The target was a GRAM domain-containing protein from Bacillales.

Target sequence: MTWLAAQPYYKVQREVSGLEQKTVVHDRTMYLYPDKIATERRQFPIGDVFDMSYRKMGGEGGMLYFHTKQGVYSYMVKDDPRNFIGAFKELVAGK

Starting minibinder sequence: SPEAFLRQRIFRRRTIVLAAILERVGRAAGMSDLEFRRAFMRRLRALARELGVNLEFGDNDND

Computed backbone of the complex, before any changes:
Amino acid sequence: MTWLAAQPYYKVQREVSGLEQKTVVHDRTMYLYPDKIATERRQFPIGDVFDMSYRKMGGEGGMLYFHTKQGVYSYMVKDDPRNFIGAFKELVAGK
Amino acid sequence: SPEAFLRQRIFRRRTIVLAAILERVGRAAGMSDLEFRRAFMRRLRALARELGVNLEFGDNDND
Repeated sequence: MTWLAAQPYYKVQREVSGLEQKTVVHDRTMYLYPDKIATERRQFPIGDVFDMSYRKMGGEGGMLYFHTKQGVYSYMVKDDPRNFIGAFKELVAGK
Repeated sequence: SPEAFLRQRIFRRRTIVLAAILERVGRAAGMSDLEFRRAFMRRLRALARELGVNLEFGDNDND
């Protein structure tokens, strides 16, 4: 199945080992398919997602929110995800 | 469900105000981008609890 849109995102993970804390950044990509949104760890059926929104926060990035039947899922993005949100809204409008 | 949809709409509106306030305060305090994001995430969790919204940070809730 070919994806309709792709959106880079990242995860910041703090690791504690003994007396040290380390910050690890994982760069990942989410994909919009006709029937689902797929992230590295989770898939969202399109029918479960009410909306997407974006909030710019500090510097150049922000948070992309999925508003779903299961709750709100937030993803950190480095770039404005307007094309990804737009593709999602067009997909939902065509159904 | 209609109840979940309504609570999430309120959450969405409230996060706009929260982000604006935190940006003003953080800028005045000289917060780094990382400090700012971290503070915002804490306040989002508190807001979600207040409104009864299930909030997950994507891929894992380890932060």

All structures and binding effects here were computed rather than measured, and may be mistaken.

Round 1 made the binder substitution Asn60→Ser, and predicted affinity was essentially unchanged from the starting design, which remained the reference (the best design so far). Both side chains at this loop position only grazed target Lys11.

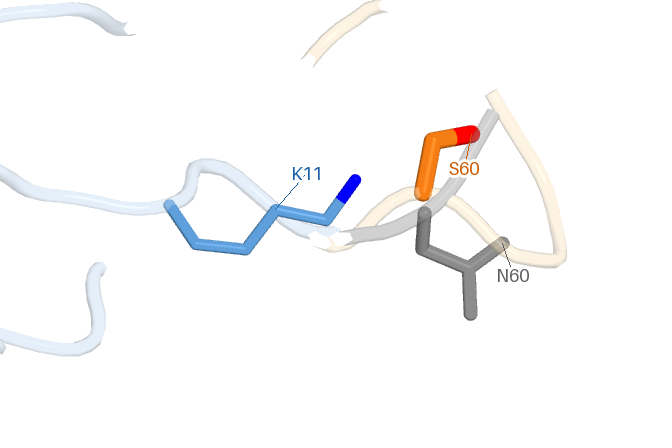
Asn60→Ser beside target Lys11, with the old side chain gray, the new one orange and the target blue. In every panel, a dashed line is a polar contact in that particular model; the text follows the consensus of the predictions, so the two can differ.

Round 2 combined Arg38→His in helix 2 with Asp59→Pro in a loop, and predicted affinity decreased. Binder Arg38 had rested against the like-charged target Arg14, while Asp59 had formed a salt bridge with target Arg28 and hydrogen bonds to target Tyr9 and the Arg41 backbone. Proline cannot supply that polar network, but the variant could not be placed reliably, and neither substitution could be blamed alone.

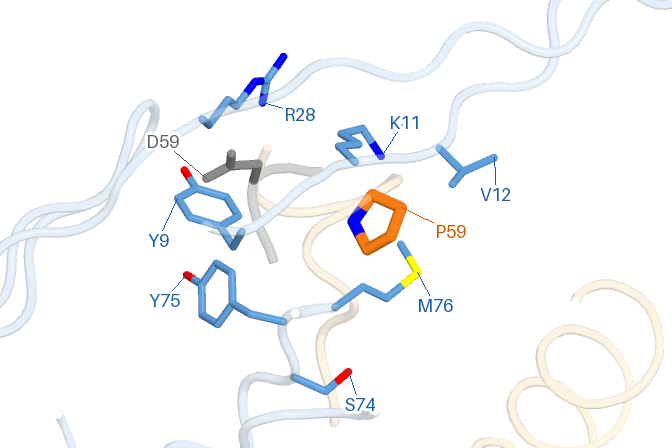
Asp59→Pro, laid onto the earlier pose, near target Tyr9, Lys11 and Arg28.

In round 3, Arg38→Lys and Leu44→Val left predicted affinity about level. Lysine kept a positive charge near target Arg14, and the shorter valine, also in helix 2, gave up most of leucine's contact with target Tyr65. That contact therefore seemed dispensable.

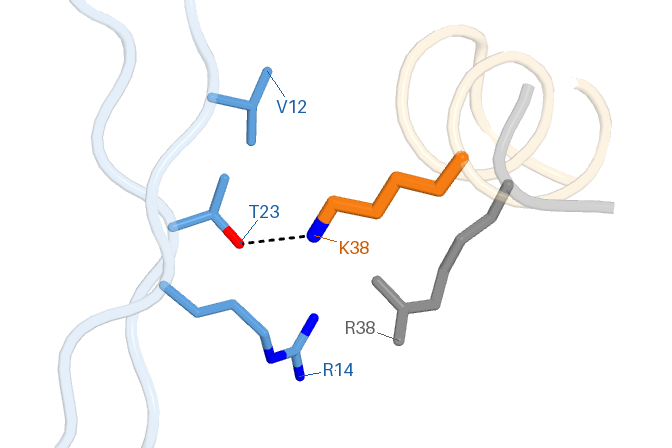
Arg38→Lys with target Val12, Arg14 and Thr23.

Round 4 paired Leu44→Tyr with Asp59→Ile, with no appreciable change in predicted affinity. Tyrosine lay against target His67 and Gly71 and hydrogen-bonded to the histidine, whereas isoleucine lost the aspartate's polar network and merely brushed target Val72. The binder adopted a different pose, so the tie said little about either position in the original arrangement.

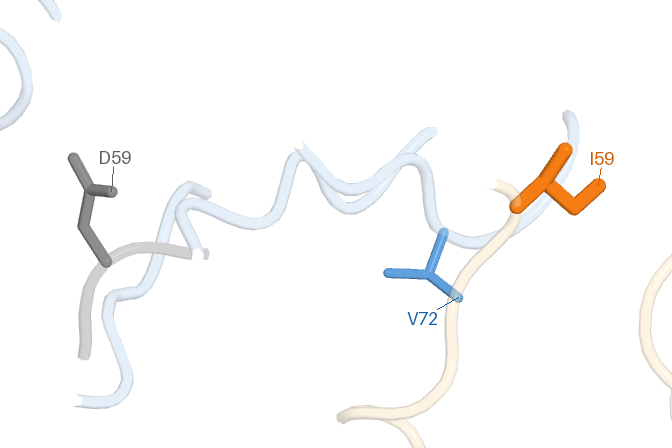
Asp59→Ile near target Val72, with the old binder laid onto the new pose.

Round 5 introduced Arg12→Phe and Arg37→Ile; predicted affinity increased, and this variant became the reference. In helix 1, binder Arg12 had formed a salt bridge with target Asp51 and touched target His67. Phenylalanine instead settled against target Ser53, Tyr54 and Tyr65. In helix 2, isoleucine kept the contact with target Met76 and added target Tyr10. Nonpolar side chains plausibly suited these aromatic-rich strand surfaces, although the two contributions were not separated.

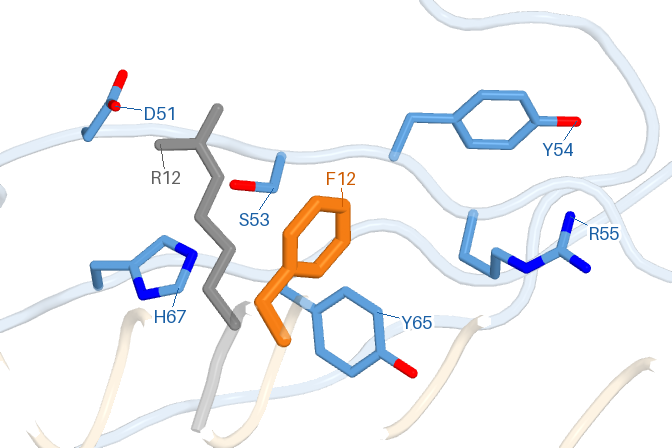
Arg12→Phe among target Asp51, Ser53, Tyr54, Tyr65 and His67.

Gln8→Asn, in round 6, was predicted to destabilize the complex. From helix 1, glutamine had hydrogen-bonded to target His67 and the Thr68 backbone while lying against target Gly71 and Val72. Asparagine retained only the Val72 contact, probably because its amide, one methylene closer to the backbone, could not reach the same partners.

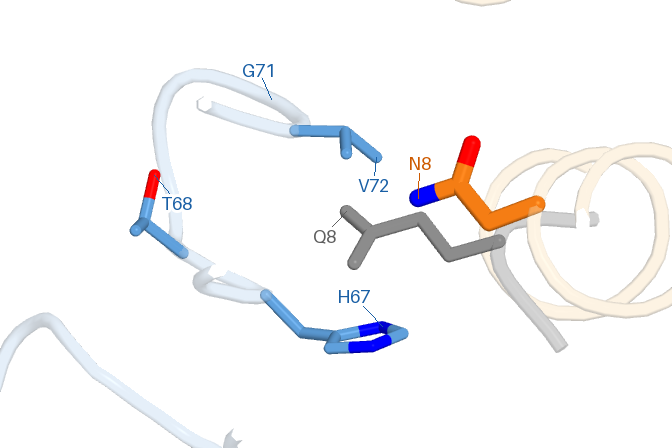
Gln8→Asn with target His67, Thr68, Gly71 and Val72.

With Leu34→Lys and Arg38→Lys in round 7, predicted affinity was lower. Binder Leu34, in helix 2, had covered target Val12, Thr23 and Val25, but its replacement scarcely reached Thr23. Binder position 38 lost a hydrogen bond to that threonine, and binder Gln8 lost its hold on target His67. Since Lys38 had been tolerated in round 3, the loss of leucine's nonpolar contacts was the likelier cause.

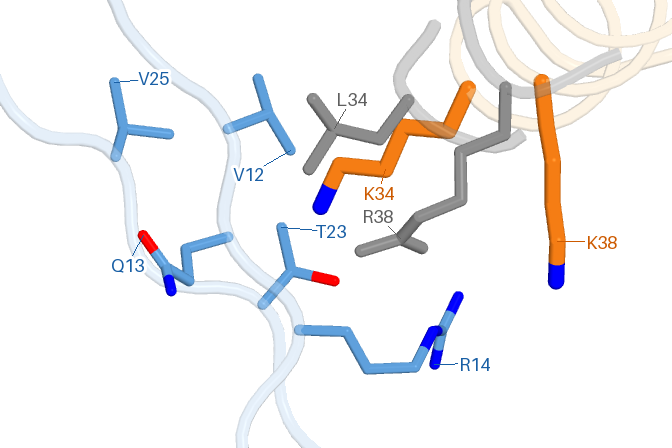
Leu34→Lys and Arg38→Lys near target Val12, Arg14, Thr23 and Val25.

Round 8 placed Phe5→Glu and Gln8→Asp in helix 1, and predicted affinity decreased. The phenylalanine had leaned on target Phe50, and the glutamine had bonded to target His67 and Thr68. No dependable binding arrangement emerged for the variant, so its contacts could not explain the result, though shortening position 8 had already proved costly.

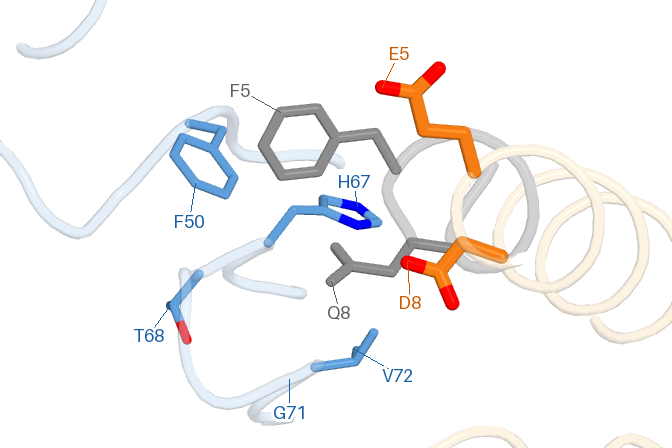
Phe5→Glu and Gln8→Asp with target Phe50, His67, Thr68 and Val72.

After Leu34→Arg and Asn54→Asp in round 9, the modelled interface deteriorated. Arginine, like lysine, failed to cover target Val12 and Val25. In the binder's loop, aspartate preserved backbone pairing with target Val72 but lost the hydrogen bond to the target Gln70 backbone, as expected when an amide donor becomes a carboxylate. Binder Ile37 also parted from target Tyr10 and Met76. Either substitution could have been responsible.

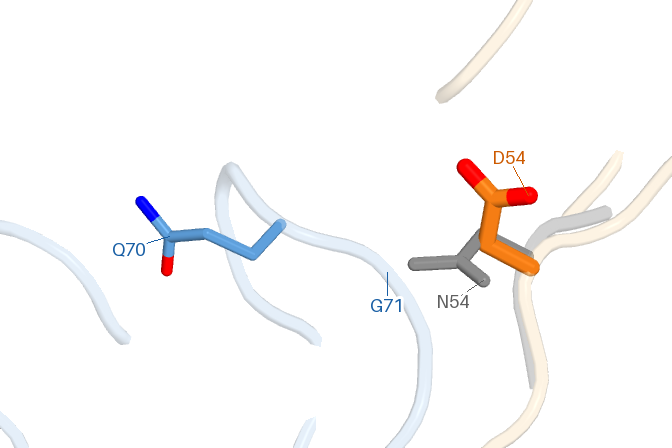
Asn54→Asp beside target Gln70 and Gly71.

Round 10 repeated Asn60→Ser, now on the round 5 reference, and predicted affinity held steady. Asparagine had no persistent target partner in this background, and serine made only glancing contact with target Lys11.

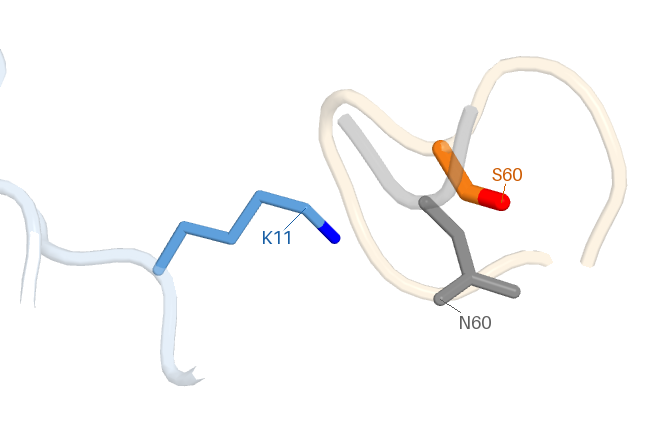
Asn60→Ser near target Lys11.

Arg38→Tyr, in round 11, made little difference to predicted affinity and was not retained. Tyrosine removed the positive charge beside target Arg14, hydrogen-bonded to that residue's backbone and reached target Val12, but surrendered the bond to target Thr23. These gains and losses may have cancelled.

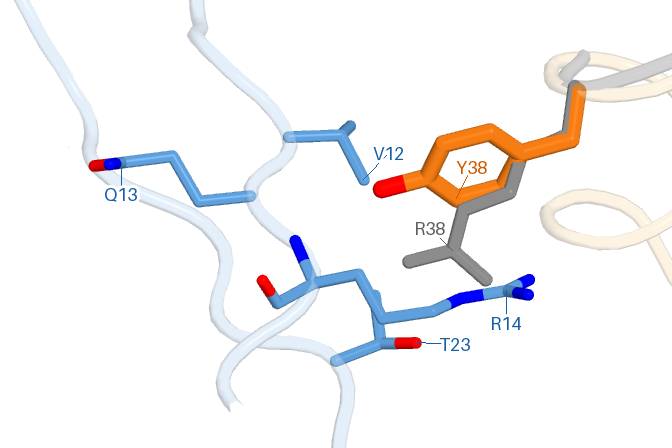
Arg38→Tyr with target Val12, Arg14 and Thr23.

Round 12 tested Gln8→Glu, which lowered predicted affinity. Glutamate matches glutamine in length, yet it lost the hydrogen bonds to target His67 and Thr68 and kept only the contact with target Val72. Together with round 6, this suggested that the site required both glutamine's reach and its neutral, hydrogen-donating amide.

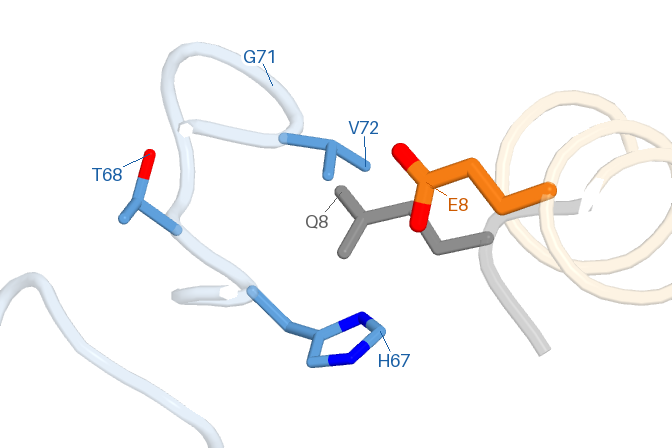
Gln8→Glu among target His67, Thr68, Gly71 and Val72.

In round 13, Phe36→Ile was predicted to stabilize the complex and entered the reference. Both side chains reached from helix 2 to Met57 in a target loop. Elsewhere, binder Thr15 gained a hydrogen bond to target Arg55, binder Ala19 met the same arginine, and binder Asp33 replaced Glu23 against target Gly58, although binder Ile37 left target Tyr10. The smaller side chain may have let the helices settle more favorably.

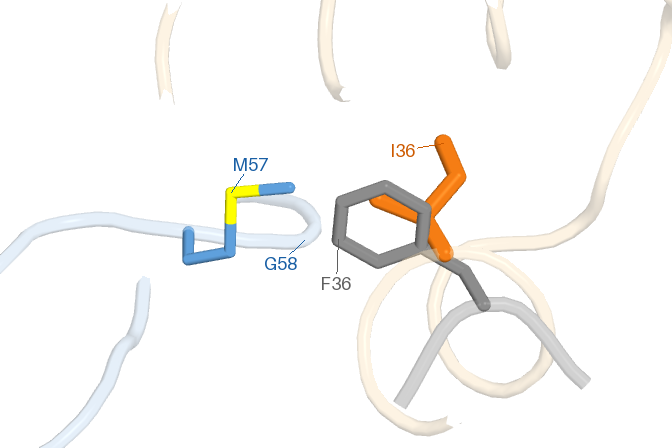
Phe36→Ile beside target Met57 and Gly58.

Round 14 brought Glu56→Ile to the binder's strand; predicted affinity was higher, and the substitution was carried forward. Backbone hydrogen bonds to target Val72 and Ser74 persisted, as did contact with target Tyr73. No new contact accounted for the gain, and a few were lost elsewhere. Possibly the β-branched isoleucine favored the strand conformation and offered the tyrosine ring a less polar neighbor.

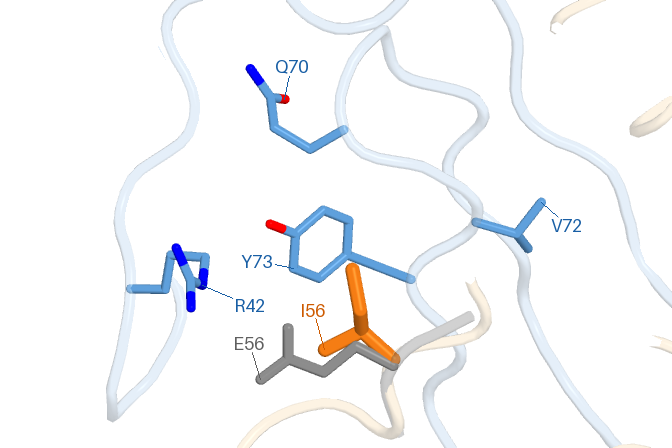
Glu56→Ile with target Arg42, Gln70, Val72 and Tyr73.

With Phe5→Arg in round 15, predicted affinity increased, giving a new reference. Arginine stayed against target Phe50 but dropped the contact with target Lys69, while binder Phe11 regained target Val72. A positive side chain can interact favorably with an aromatic ring, though the contacts alone did not establish that explanation.

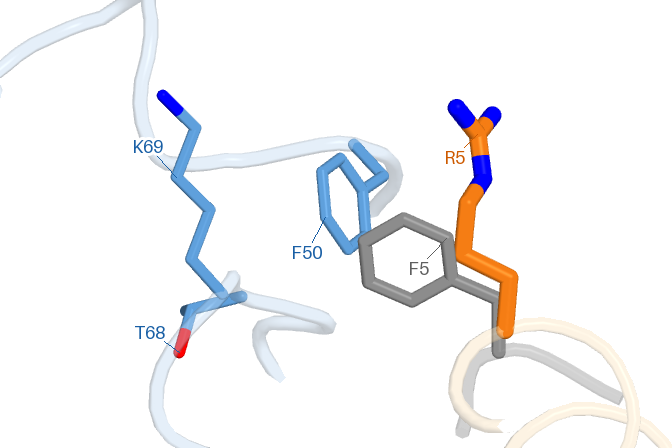
Phe5→Arg near target Phe50, Thr68 and Lys69.

Round 16 joined Leu22→Thr with Leu44→Ser, and the modelled interface improved, so both were kept. Threonine in helix 1 maintained contact with target Met57, whereas serine largely withdrew from target Tyr65. Binder Phe11 moved from target Val72 onto that tyrosine, and target Arg55 gained a hydrogen bond from the binder's Phe12 backbone and closer contact with binder Thr15. Reduced bulk perhaps helped helix 1 seat itself, but neither substitution was tested alone.

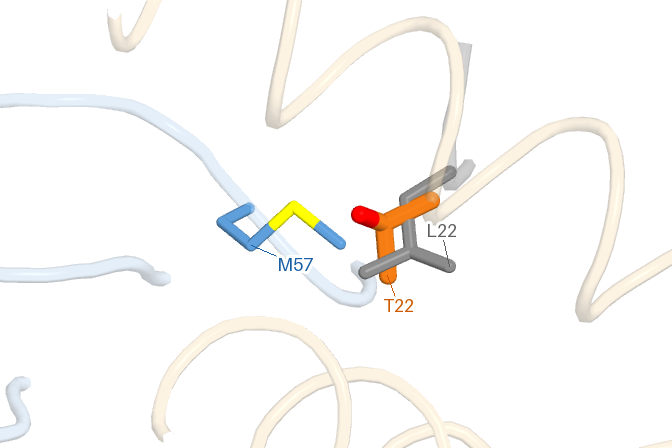
Leu22→Thr beside target Met57.

Phe12→Tyr, in round 17, left predicted affinity much the same, and the reference stood. Either ring lay against target Ser53, Tyr54, Arg55 and Tyr65. Tyrosine hydrogen-bonded to target Arg55 and the Tyr54 backbone without evident benefit, suggesting that the shared aromatic ring mattered most.

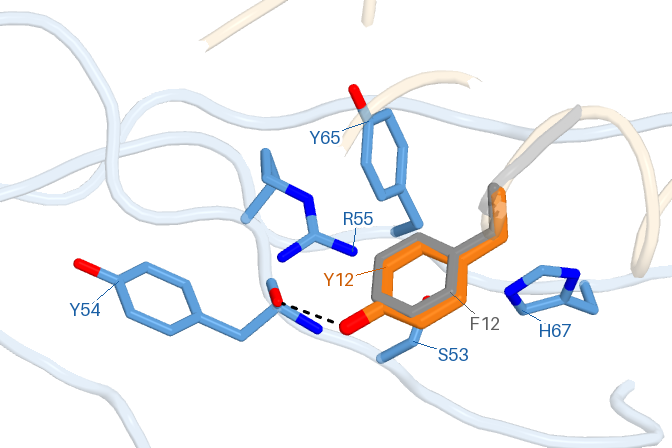
Phe12→Tyr among target Ser53, Tyr54, Arg55 and Tyr65.

The best design overall was the round 16 variant, with predicted affinity far higher than that of the start. It carried Phe5→Arg, Arg12→Phe, Leu22→Thr, Phe36→Ile, Arg37→Ile, Leu44→Ser and Glu56→Ile.

Final sequence: SPEARLRQRIFFRRTIVLAAITERVGRAAGMSDLEIIRAFMRRSRALARELGVNLIFGDNDND

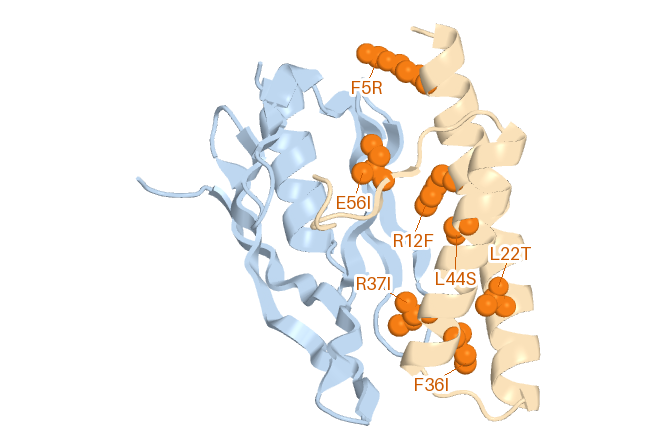
The final complex, with the target pale blue, the binder pale orange and side chains that differ from the start as orange spheres.

On the binder's first helix, the predictions favored glutamine at position 8 for target His67 and Thr68, an aromatic ring at 12 against target Tyr54 and Tyr65, and arginine at 5 beside target Phe50. On the second, they favored aliphatic side chains: leucine at 34 by target Val12, and isoleucines at 36 and 37 by target Met57 and Met76. The binder's strand paired with the backbone of target Val72 and Ser74, preferably with isoleucine at 56, while binder Asn54 and Asp59 supplied flanking polar contacts. Small polar residues at 22 and 44 were favored together, and positions 38 and 60 tolerated some variation.

The clearest change to avoid, according to the predictions, was shortening or charging binder Gln8. They also disfavored a positive charge at 34, glutamate at 5, aspartate at 54 and proline at 59, although those warnings came only from paired substitutions.